Interviewer: The target is an endonuclease domain-containing protein from Brevundimonas: MSLPEVLLWGCLRRGGLQGLKFRRQHAIGSYILDFYCASARLAVEVDGEFHGDADQARHDLVRTHWLSEQGIQVLRIAARDVLDEKTRPDVLDAIVHAAAPSTPPGSPSPTNGGG

The starting binder is a nanobody, numbered sequentially along its chain: QVQLVESGGGLVQAGDSLRLACAASGITISRYTVGWFRQAPGKEREYIARISRDDDKTYYADSVKGRYTISRDNAKNTAYLQMNSLKPEDTANYYCAATLFINDPGFEENAPYWGQGTQVTVSS

The two are predicted to dock like this:
Amino acid sequence: MSLPEVLLWGCLRRGGLQGLKFRRQHAIGSYILDFYCASARLAVEVDGEFHGDADQARHDLVRTHWLSEQGIQVLRIAARDVLDEKTRPDVLDAIVHAAAPSTPPGSPSPTNGGG
Amino acid sequence: QVQLVESGGGLVQAGDSLRLACAASGITISRYTVGWFRQAPGKEREYIARISRDDDKTYYADSVKGRYTISRDNAKNTAYLQMNSLKPEDTANYYCAATLFINDPGFEENAPYWGQGTQVTVSS
């Protein structure tokens, strides 16, 4: 695991982020998710490198699409935002927001009743 | 507490210009990718413009290319959408959103911060 993944796991493990239960290296289909919260159907992936490779970008799109079809949303975050103490709280706040029920404050309503 | 507040919407004539503003509080807007979206009645929400965090690179949907310009003023902690040569088909609710997430499918679905929207109505 990379340093930003180790730091993020330190925040997520044992329900450390608002009681959300994350697992590392969660296998589903032919994929392994960096961090996965089953109750929220949420995967969090740390981008450790700039991806200029077209084959990798295509792979990432196929993977994300397949996971979306399984009802799993994928959040990709920059490693530098996890490493930077000024932005790490914003990363954690964004994870909490994404794990919340479907009508959080300040977002458009995603359902027919909400949007 | 983070807020994004849109302003500048209203009723205008075809061919007019408007500037929408997205004022941020609780975050430093320059560290976020800011996007503008619109939703017309009976249509799906459309992602129309983006200004990328860090390098200020911009992207526009084909439907608005050449007519709209996204920018930000970091001193005012505000993003802008300049809308020129407005057409009746530009009538919609306009929303700004901000994210640290770097995947495009995550932006529309998962941006943690959204404004309440501002109505733009363009009459012929």
């Amino acid at each position: 695991m990379s340093l930003p993944e180790v730091l993020l796991w330190g925040c997520l493990r044992r329900g450390g982020l608002q009681g959300l239960k994350f697992r590392r290296q969660h296998a589903i289909g032919s994929y392994i998710l960096d961090f996965y919260c089953a109750s929220a159907r949420l995967a969090v992936e740390v981008d450790g490198e700039f991806h200029g490779d077209a084959d990798q970008a295509r792979h990432d799109l196929v993977r994300t699409h397949w996971l979306s079809e399984q009802g799993i949303q994928v959040l990709r975050i920059a490693a530098r935002d996890v490493l930077d103490e000024k932005t790490r709280p914003d990363v954690l706040d964004a994870i909490v927001h994404a794990a919340a029920p479907s009508t959080p404050p300040g977002s458009p309503s995603p359902t027919n009743g909400g949007g | 507490q983070v807020q994004l507040v849109e302003s500048g919407g209203g009723l205008v004539q075809a061919g007019d210009s408007l500037r929408l503003a997205c004022a941020a509080s609780g975050i430093t807007i320059s560290r976020y990718t800011v996007g503008w979206f619109r939703q017309a009645p009976g249509k799906e929400r459309e992602y129309i413009a983006r200004i990328s965090r860090d390098d200020d690179k911009t992207y526009y949907a084909d439907s608005v290319k050449g007519r709209y310009t996204i920018s930000r003023d970091n001193a005012k902690n505000t993003a802008y959408l300049q809308m020129n040569s407005l057409k009746p088909e530009d009538t919609a609710n306009y929303y700004c959103a901000a994210t640290l997430f770097i995947n495009d499918p995550g932006f529309e679905e998962n941006a943690p911060y959204w404004g309440q929207g501002t109505q733009v109505t363009v009459s012929s």

Designer: All the structures here are computed, so every effect on binding is a prediction rather than a measurement.

Interviewer: The first round pairs R53G in the binder's CDR2 with N110D in CDR3. How does it fare?

Designer: It is a poorer predicted binder than the start. Binder R53 forms a salt bridge with target D81, though it also lies near the positive R80, and binder N110 rests against target L75. Glycine gives up the bridge, while aspartate brings charge to a hydrophobic neighbor. Either could hurt, but the variant has no reliable placement to inspect.

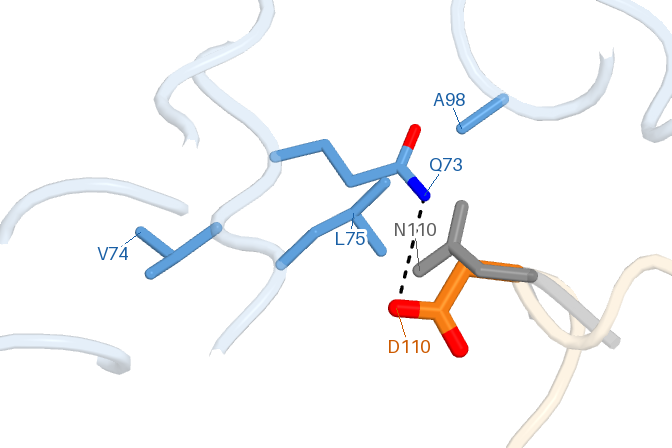
N110D near target V74 and L75, with the old side chain gray, the new one orange and target residues blue. Only one of the repeated predictions is pictured each time, with dashes for its possible hydrogen bonds; the text goes by what most predictions agree on, which may be fewer bonds.

Interviewer: What about I102Y with N103D, both in CDR3?

Designer: That pair is computed to be unfavorable. Binder I102 sits against target D47, R76 and A78, and its backbone hydrogen-bonds to that of R76, on a target strand. Binder N103 touches R76 and hydrogen-bonds to the backbone of V74 and R76. Added bulk or charge might disturb this close fit, but the variant's position is uncertain and the two effects can't be separated.

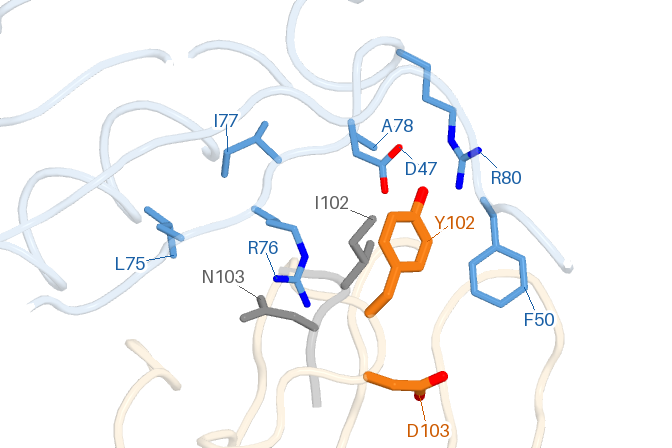
I102Y and N103D beside target D47, F50, R76 and A78.

Interviewer: And E109A, in the same loop?

Designer: It is predicted to be neutral. Binder E109 makes no lasting contact with the target, so there may be little to lose, although the alanine variant's binding geometry is unresolved. The starting sequence remains the working design.

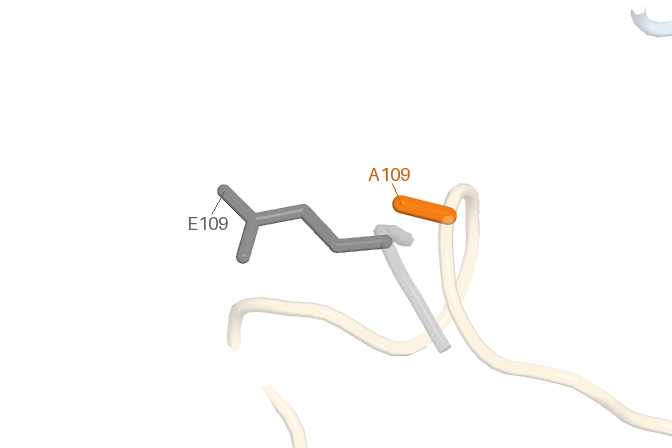
E109A, with no target residue near enough to draw.

Interviewer: What does N103D do alone?

Designer: It gives a poorer predicted binder. Asparagine's amide can donate hydrogen bonds to backbone carbonyls, whereas a charged aspartate can only accept them. That may cost it the links to target V74 and R76, despite the arginine's opposite charge. With no dependable model of the variant, this is an inference.

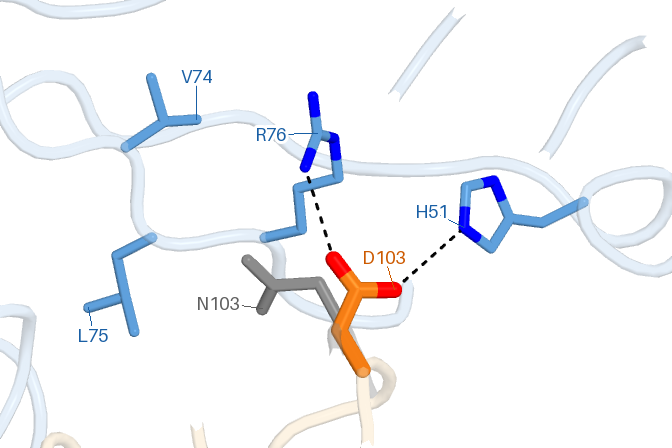
N103D next to target V74, L75 and R76.

Interviewer: Suppose I102Y is combined with P105G, also in CDR3.

Designer: The combination is predicted to be deleterious, and it has no clear placement on the target. Tyrosine again alters the residue lying against target R76 and A78. Binder P105 has no persistent target contact here, but exchanging rigid proline for flexible glycine could loosen the loop. Neither replacement can be singled out.

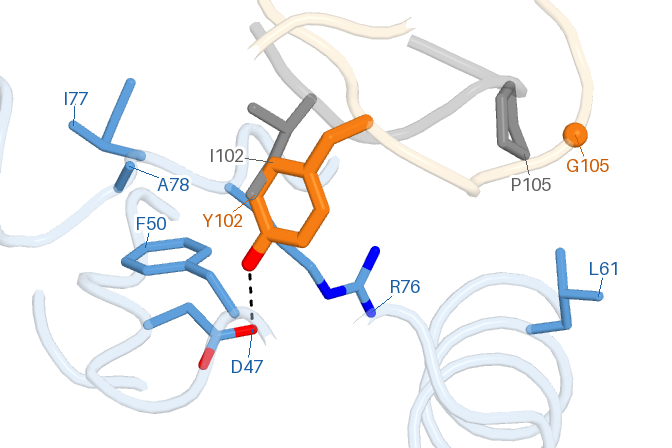
I102Y and P105G, with target D47, F50, L61 and R76.

Interviewer: How does I102F compare with the working design?

Designer: It is computed to be unfavorable. Phenylalanine is hydrophobic like isoleucine and lacks tyrosine's hydroxyl, so shape is the likelier problem. A broad ring may not fit among target D47, R76 and A78 while preserving the backbone hydrogen bond, though the modeling doesn't settle where this variant sits.

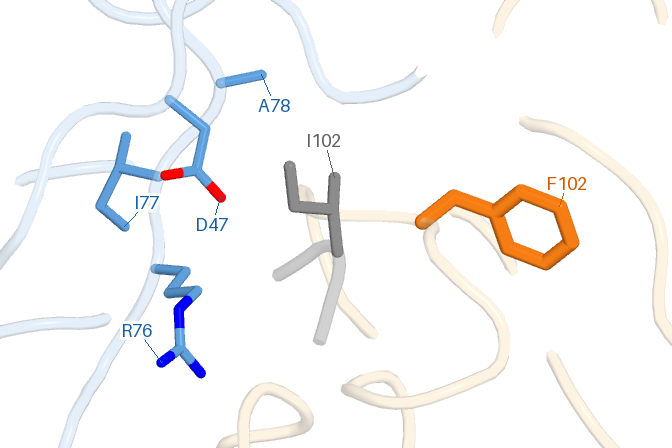
I102F among target D47, R76, I77 and A78.

Interviewer: What happens with D54N in CDR2 plus L100V in CDR3?

Designer: Together they make a poorer predicted binder. Binder D54 has a salt bridge to target R80, and binder L100 leans on D90 and V91 in a target helix. Asparagine removes the charge and valine shortens the hydrophobic reach. No trustworthy arrangement emerges to show which change matters.

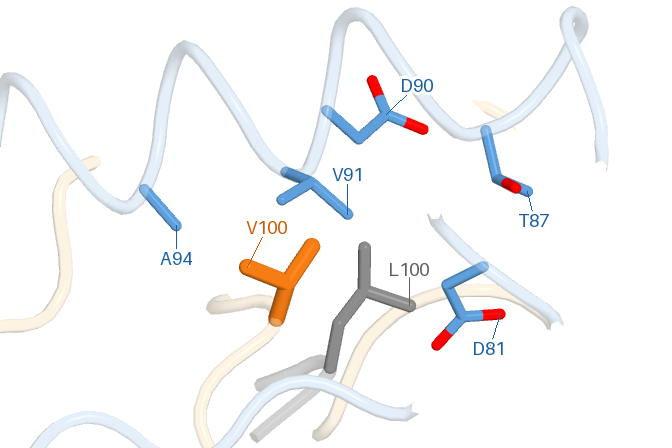
L100V facing target T87, D90, V91 and A94.

Interviewer: And D54T with N110Q?

Designer: This round is predicted to be deleterious, so the working design is still the start. Threonine is small and neutral, unable to form a salt bridge with target R80, and glutamine lengthens the side chain beside target L75. The variant's placement is doubtful, and the cause remains open.

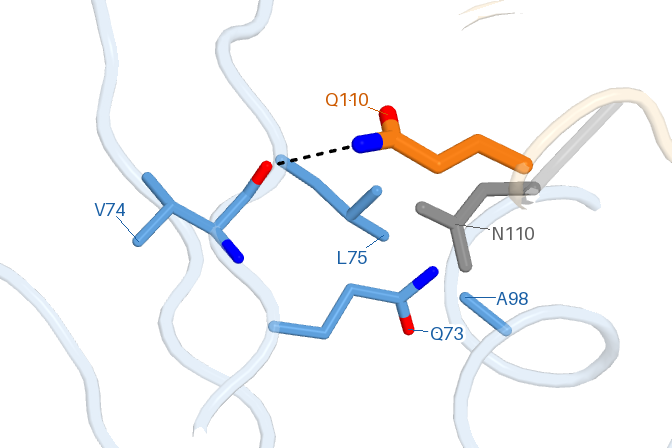
N110Q near target Q73, V74 and L75.

Interviewer: What comes of A111I, in CDR3?

Designer: It is a much better predicted binder and becomes the working design. Binder A111 only grazes target H97, and the isoleucine has no consistent target contact, so the contacts don't explain the gain. A larger, branched side chain might help hold CDR3 in shape, but that is conjecture.

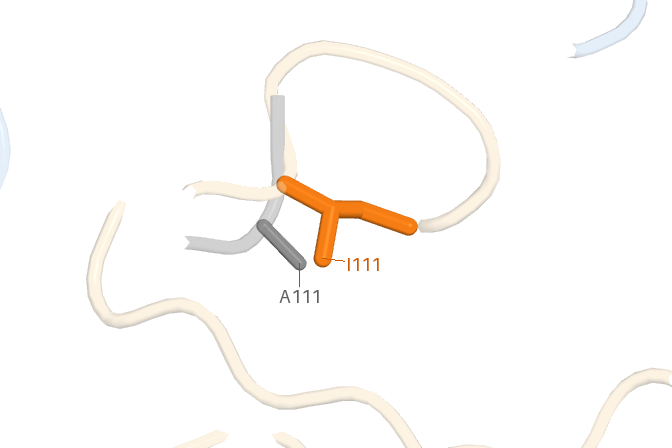
A111I, with no target residue within drawing range.

Interviewer: On that background, what about E109A with P112A?

Designer: The pair is computed to be favorable, and both are carried forward. Binder 109, previously without a stable contact, now makes a backbone hydrogen bond to target Q73. Binder A112 lies against target A94, as the proline did, while binder N103 loses a contact with target L75. Removing proline may let the backbone adjust. Still, E109A was neutral on a different background and P112A isn't tested alone, so the credit belongs to the pair.

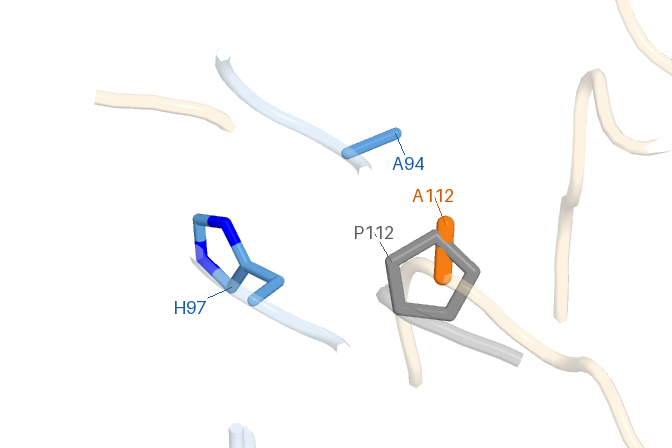
P112A beside target A94 and H97.

Interviewer: What does R53D do in CDR2?

Designer: It is predicted to be strongly deleterious. Binder R53 pairs with target D81 while sitting close to R80. Aspartate might seem a match for R80, but it is much shorter, forfeits the existing bridge and could repel D81. The variant can't be placed with confidence, though losing that bridge would also fit the earlier round containing R53G.

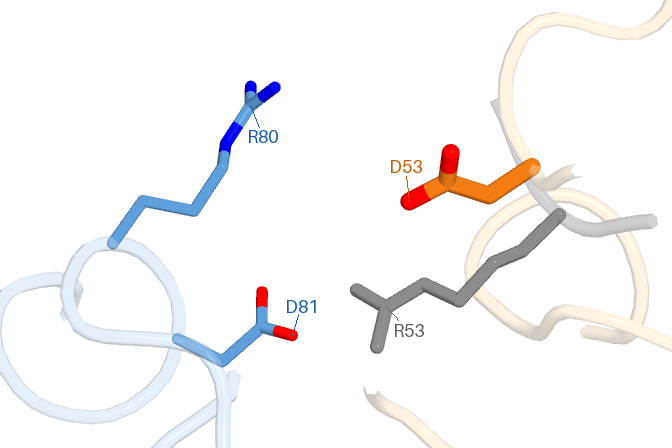
R53D near target R80 and D81.

Interviewer: And I102Y by itself, in the working design?

Designer: That makes a far poorer predicted binder, with no convincing bound arrangement. Binder I102 now nestles against target D47, R76, I77 and A78 and retains its backbone hydrogen bond to R76. Tyrosine and phenylalanine have each been unfavorable alone, which suggests that this stretch of strand suits a compact aliphatic side chain over a ring.

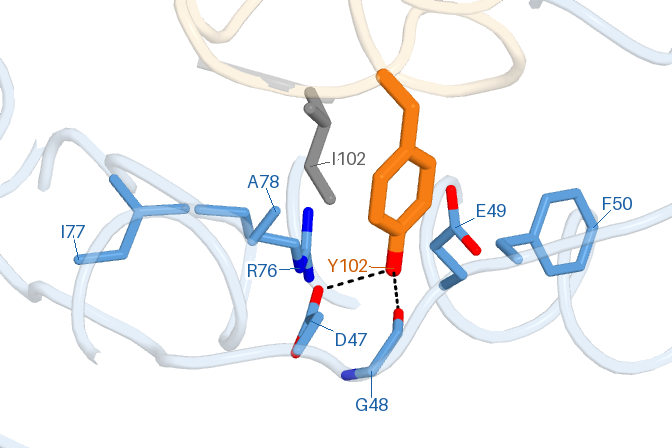
I102Y amid target D47, F50, R76, I77 and A78.

Interviewer: How does D54W turn out?

Designer: It is predicted to be beneficial and joins the working design. The salt bridge to target R80 goes, and the tryptophan instead lies against target F50, D55, A78 and R80. Its large ring probably covers surface that aspartate, asparagine and threonine cannot.

The binder also shifts. Its R31 gains a salt bridge to target D90, its Y32 packs against that same aspartate, and its framework R45 hydrogen-bonds to the backbone of target P105. Binder R53 moves away from the like charge of target R80. In exchange, binder R31 leaves target T87 and binder L100 leaves target A94.

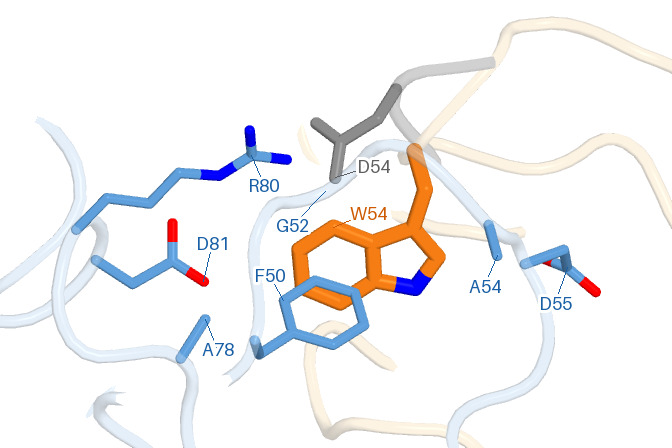
D54W with target F50, D55, A78 and R80.

Interviewer: What about R31K, in CDR1?

Designer: It is computed to be highly unfavorable, so arginine stays. Lysine keeps the salt bridge to target D90 and adds a hydrogen bond to the backbone of target K86. But the binder moves: its Y32 loses both the hydrogen bond and the packing with D90, and its R45 lets go of target P105, although its A109 regains the backbone bond to target Q73. Arginine's flat, branched head may hold D90 in a geometry that also suits Y32, which charge alone wouldn't ensure.

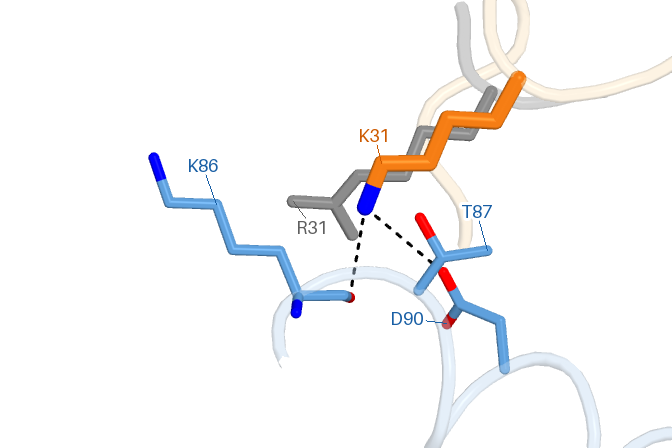
R31K next to target K86, T87 and D90.

Interviewer: What is the effect of S52Y in CDR2 with D104I in CDR3?

Designer: The result is a much poorer predicted binder. Binder S52 touches and hydrogen-bonds to target D55, whereas tyrosine finds no regular partner. Binder D104 lies against target H59 and R76, forming a salt bridge with the latter. Isoleucine touches target D60, L61 and R76 but cannot make that bridge.

As the binder repositions, its F107 meets target T64 and its N110 bonds to the backbone of target V74. It loses the links from its R50 to target D55, its Y32 to target D90 and its R45 to target P105. The new packing seems not to repay the polar losses, though the blame can't be divided.

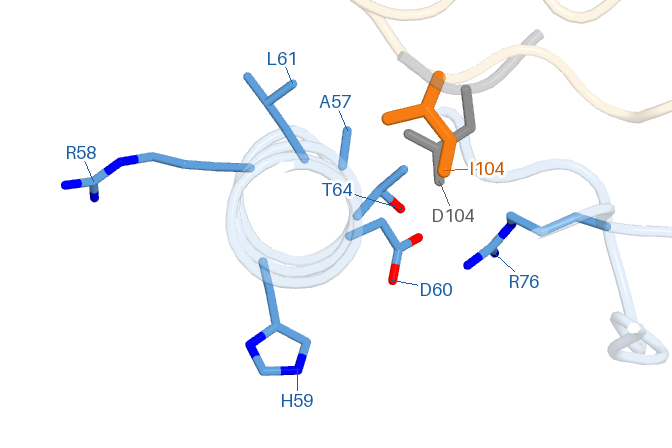
D104I among target H59, D60, L61 and R76.

Interviewer: And D104Q with Y113F, both in CDR3?

Designer: They are predicted to be severely deleterious and are not kept. Glutamine lacks the charge for the salt bridge with target R76. Binder Y113 rests on target A94 and H97 and hydrogen-bonds to the A94 backbone, and phenylalanine keeps the ring but drops the hydroxyl. Either loss could matter, and the variant's own placement is too uncertain to say.

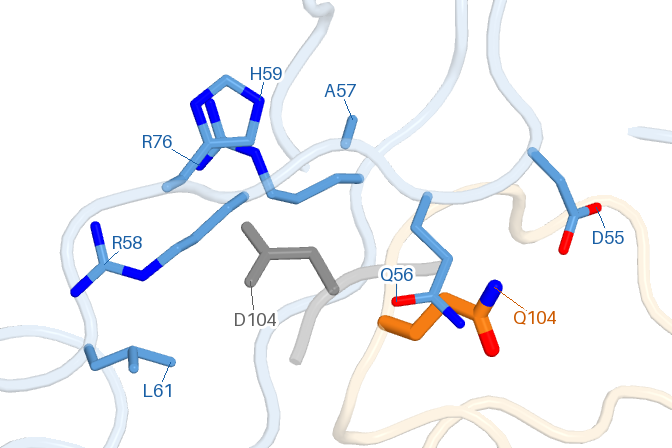
D104Q laid onto the earlier design's pose, near target H59, L61 and R76.

Interviewer: Which design comes out best overall?

Designer: The one carrying D54W, E109A, A111I and P112A. It is a far better predicted binder than the start, and its interface is modeled with confidence.

Its sequence is: QVQLVESGGGLVQAGDSLRLACAASGITISRYTVGWFRQAPGKEREYIARISRWDDKTYYADSVKGRYTISRDNAKNTAYLQMNSLKPEDTANYYCAATLFINDPGFEANIAYWGQGTQVTVSS

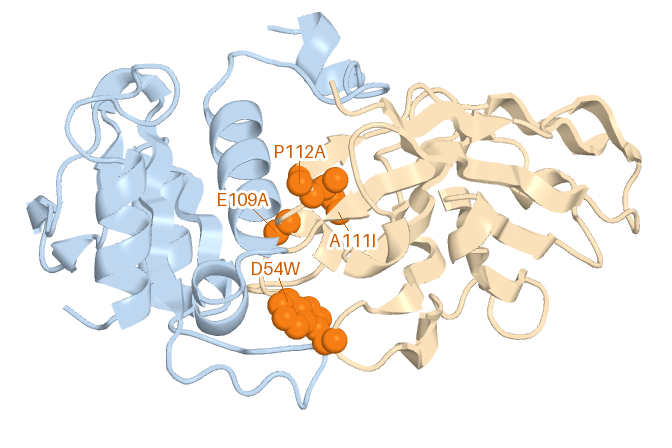
The whole final complex, with the target pale blue, the binder pale orange and side chains that differ from the start as orange spheres.

Interviewer: So what does this target want from a binder?

Designer: The predictions favor a hydrophobic center with well-placed polar partners around it. Binder L100, F101 and I102 cover the target's L75 to A78 strand and the helix bearing V91 and A94, with compact isoleucine preferred at 102. Tryptophan at binder 54 fills the area by target F50 and R80. Isoleucine at 111 and the alanine pair at 109 and 112 are favored too, for less clear reasons.

Around that center, the models favor keeping binder R31 and Y32 at target D90, and binder R53 at target D81. Binder R50, S52 and N103 converge on target D55, binder D104 pairs with target R76, and binder Y113 meets target A94 and H97, though the evidence for 52, 104 and 113 comes from paired replacements. The framework adds contacts with target P104 to G106.

The predictions argue against aromatic rings at binder 102, aspartate at 53 or, as tested on the starting design, at 103, and treating lysine as a substitute for arginine at 31.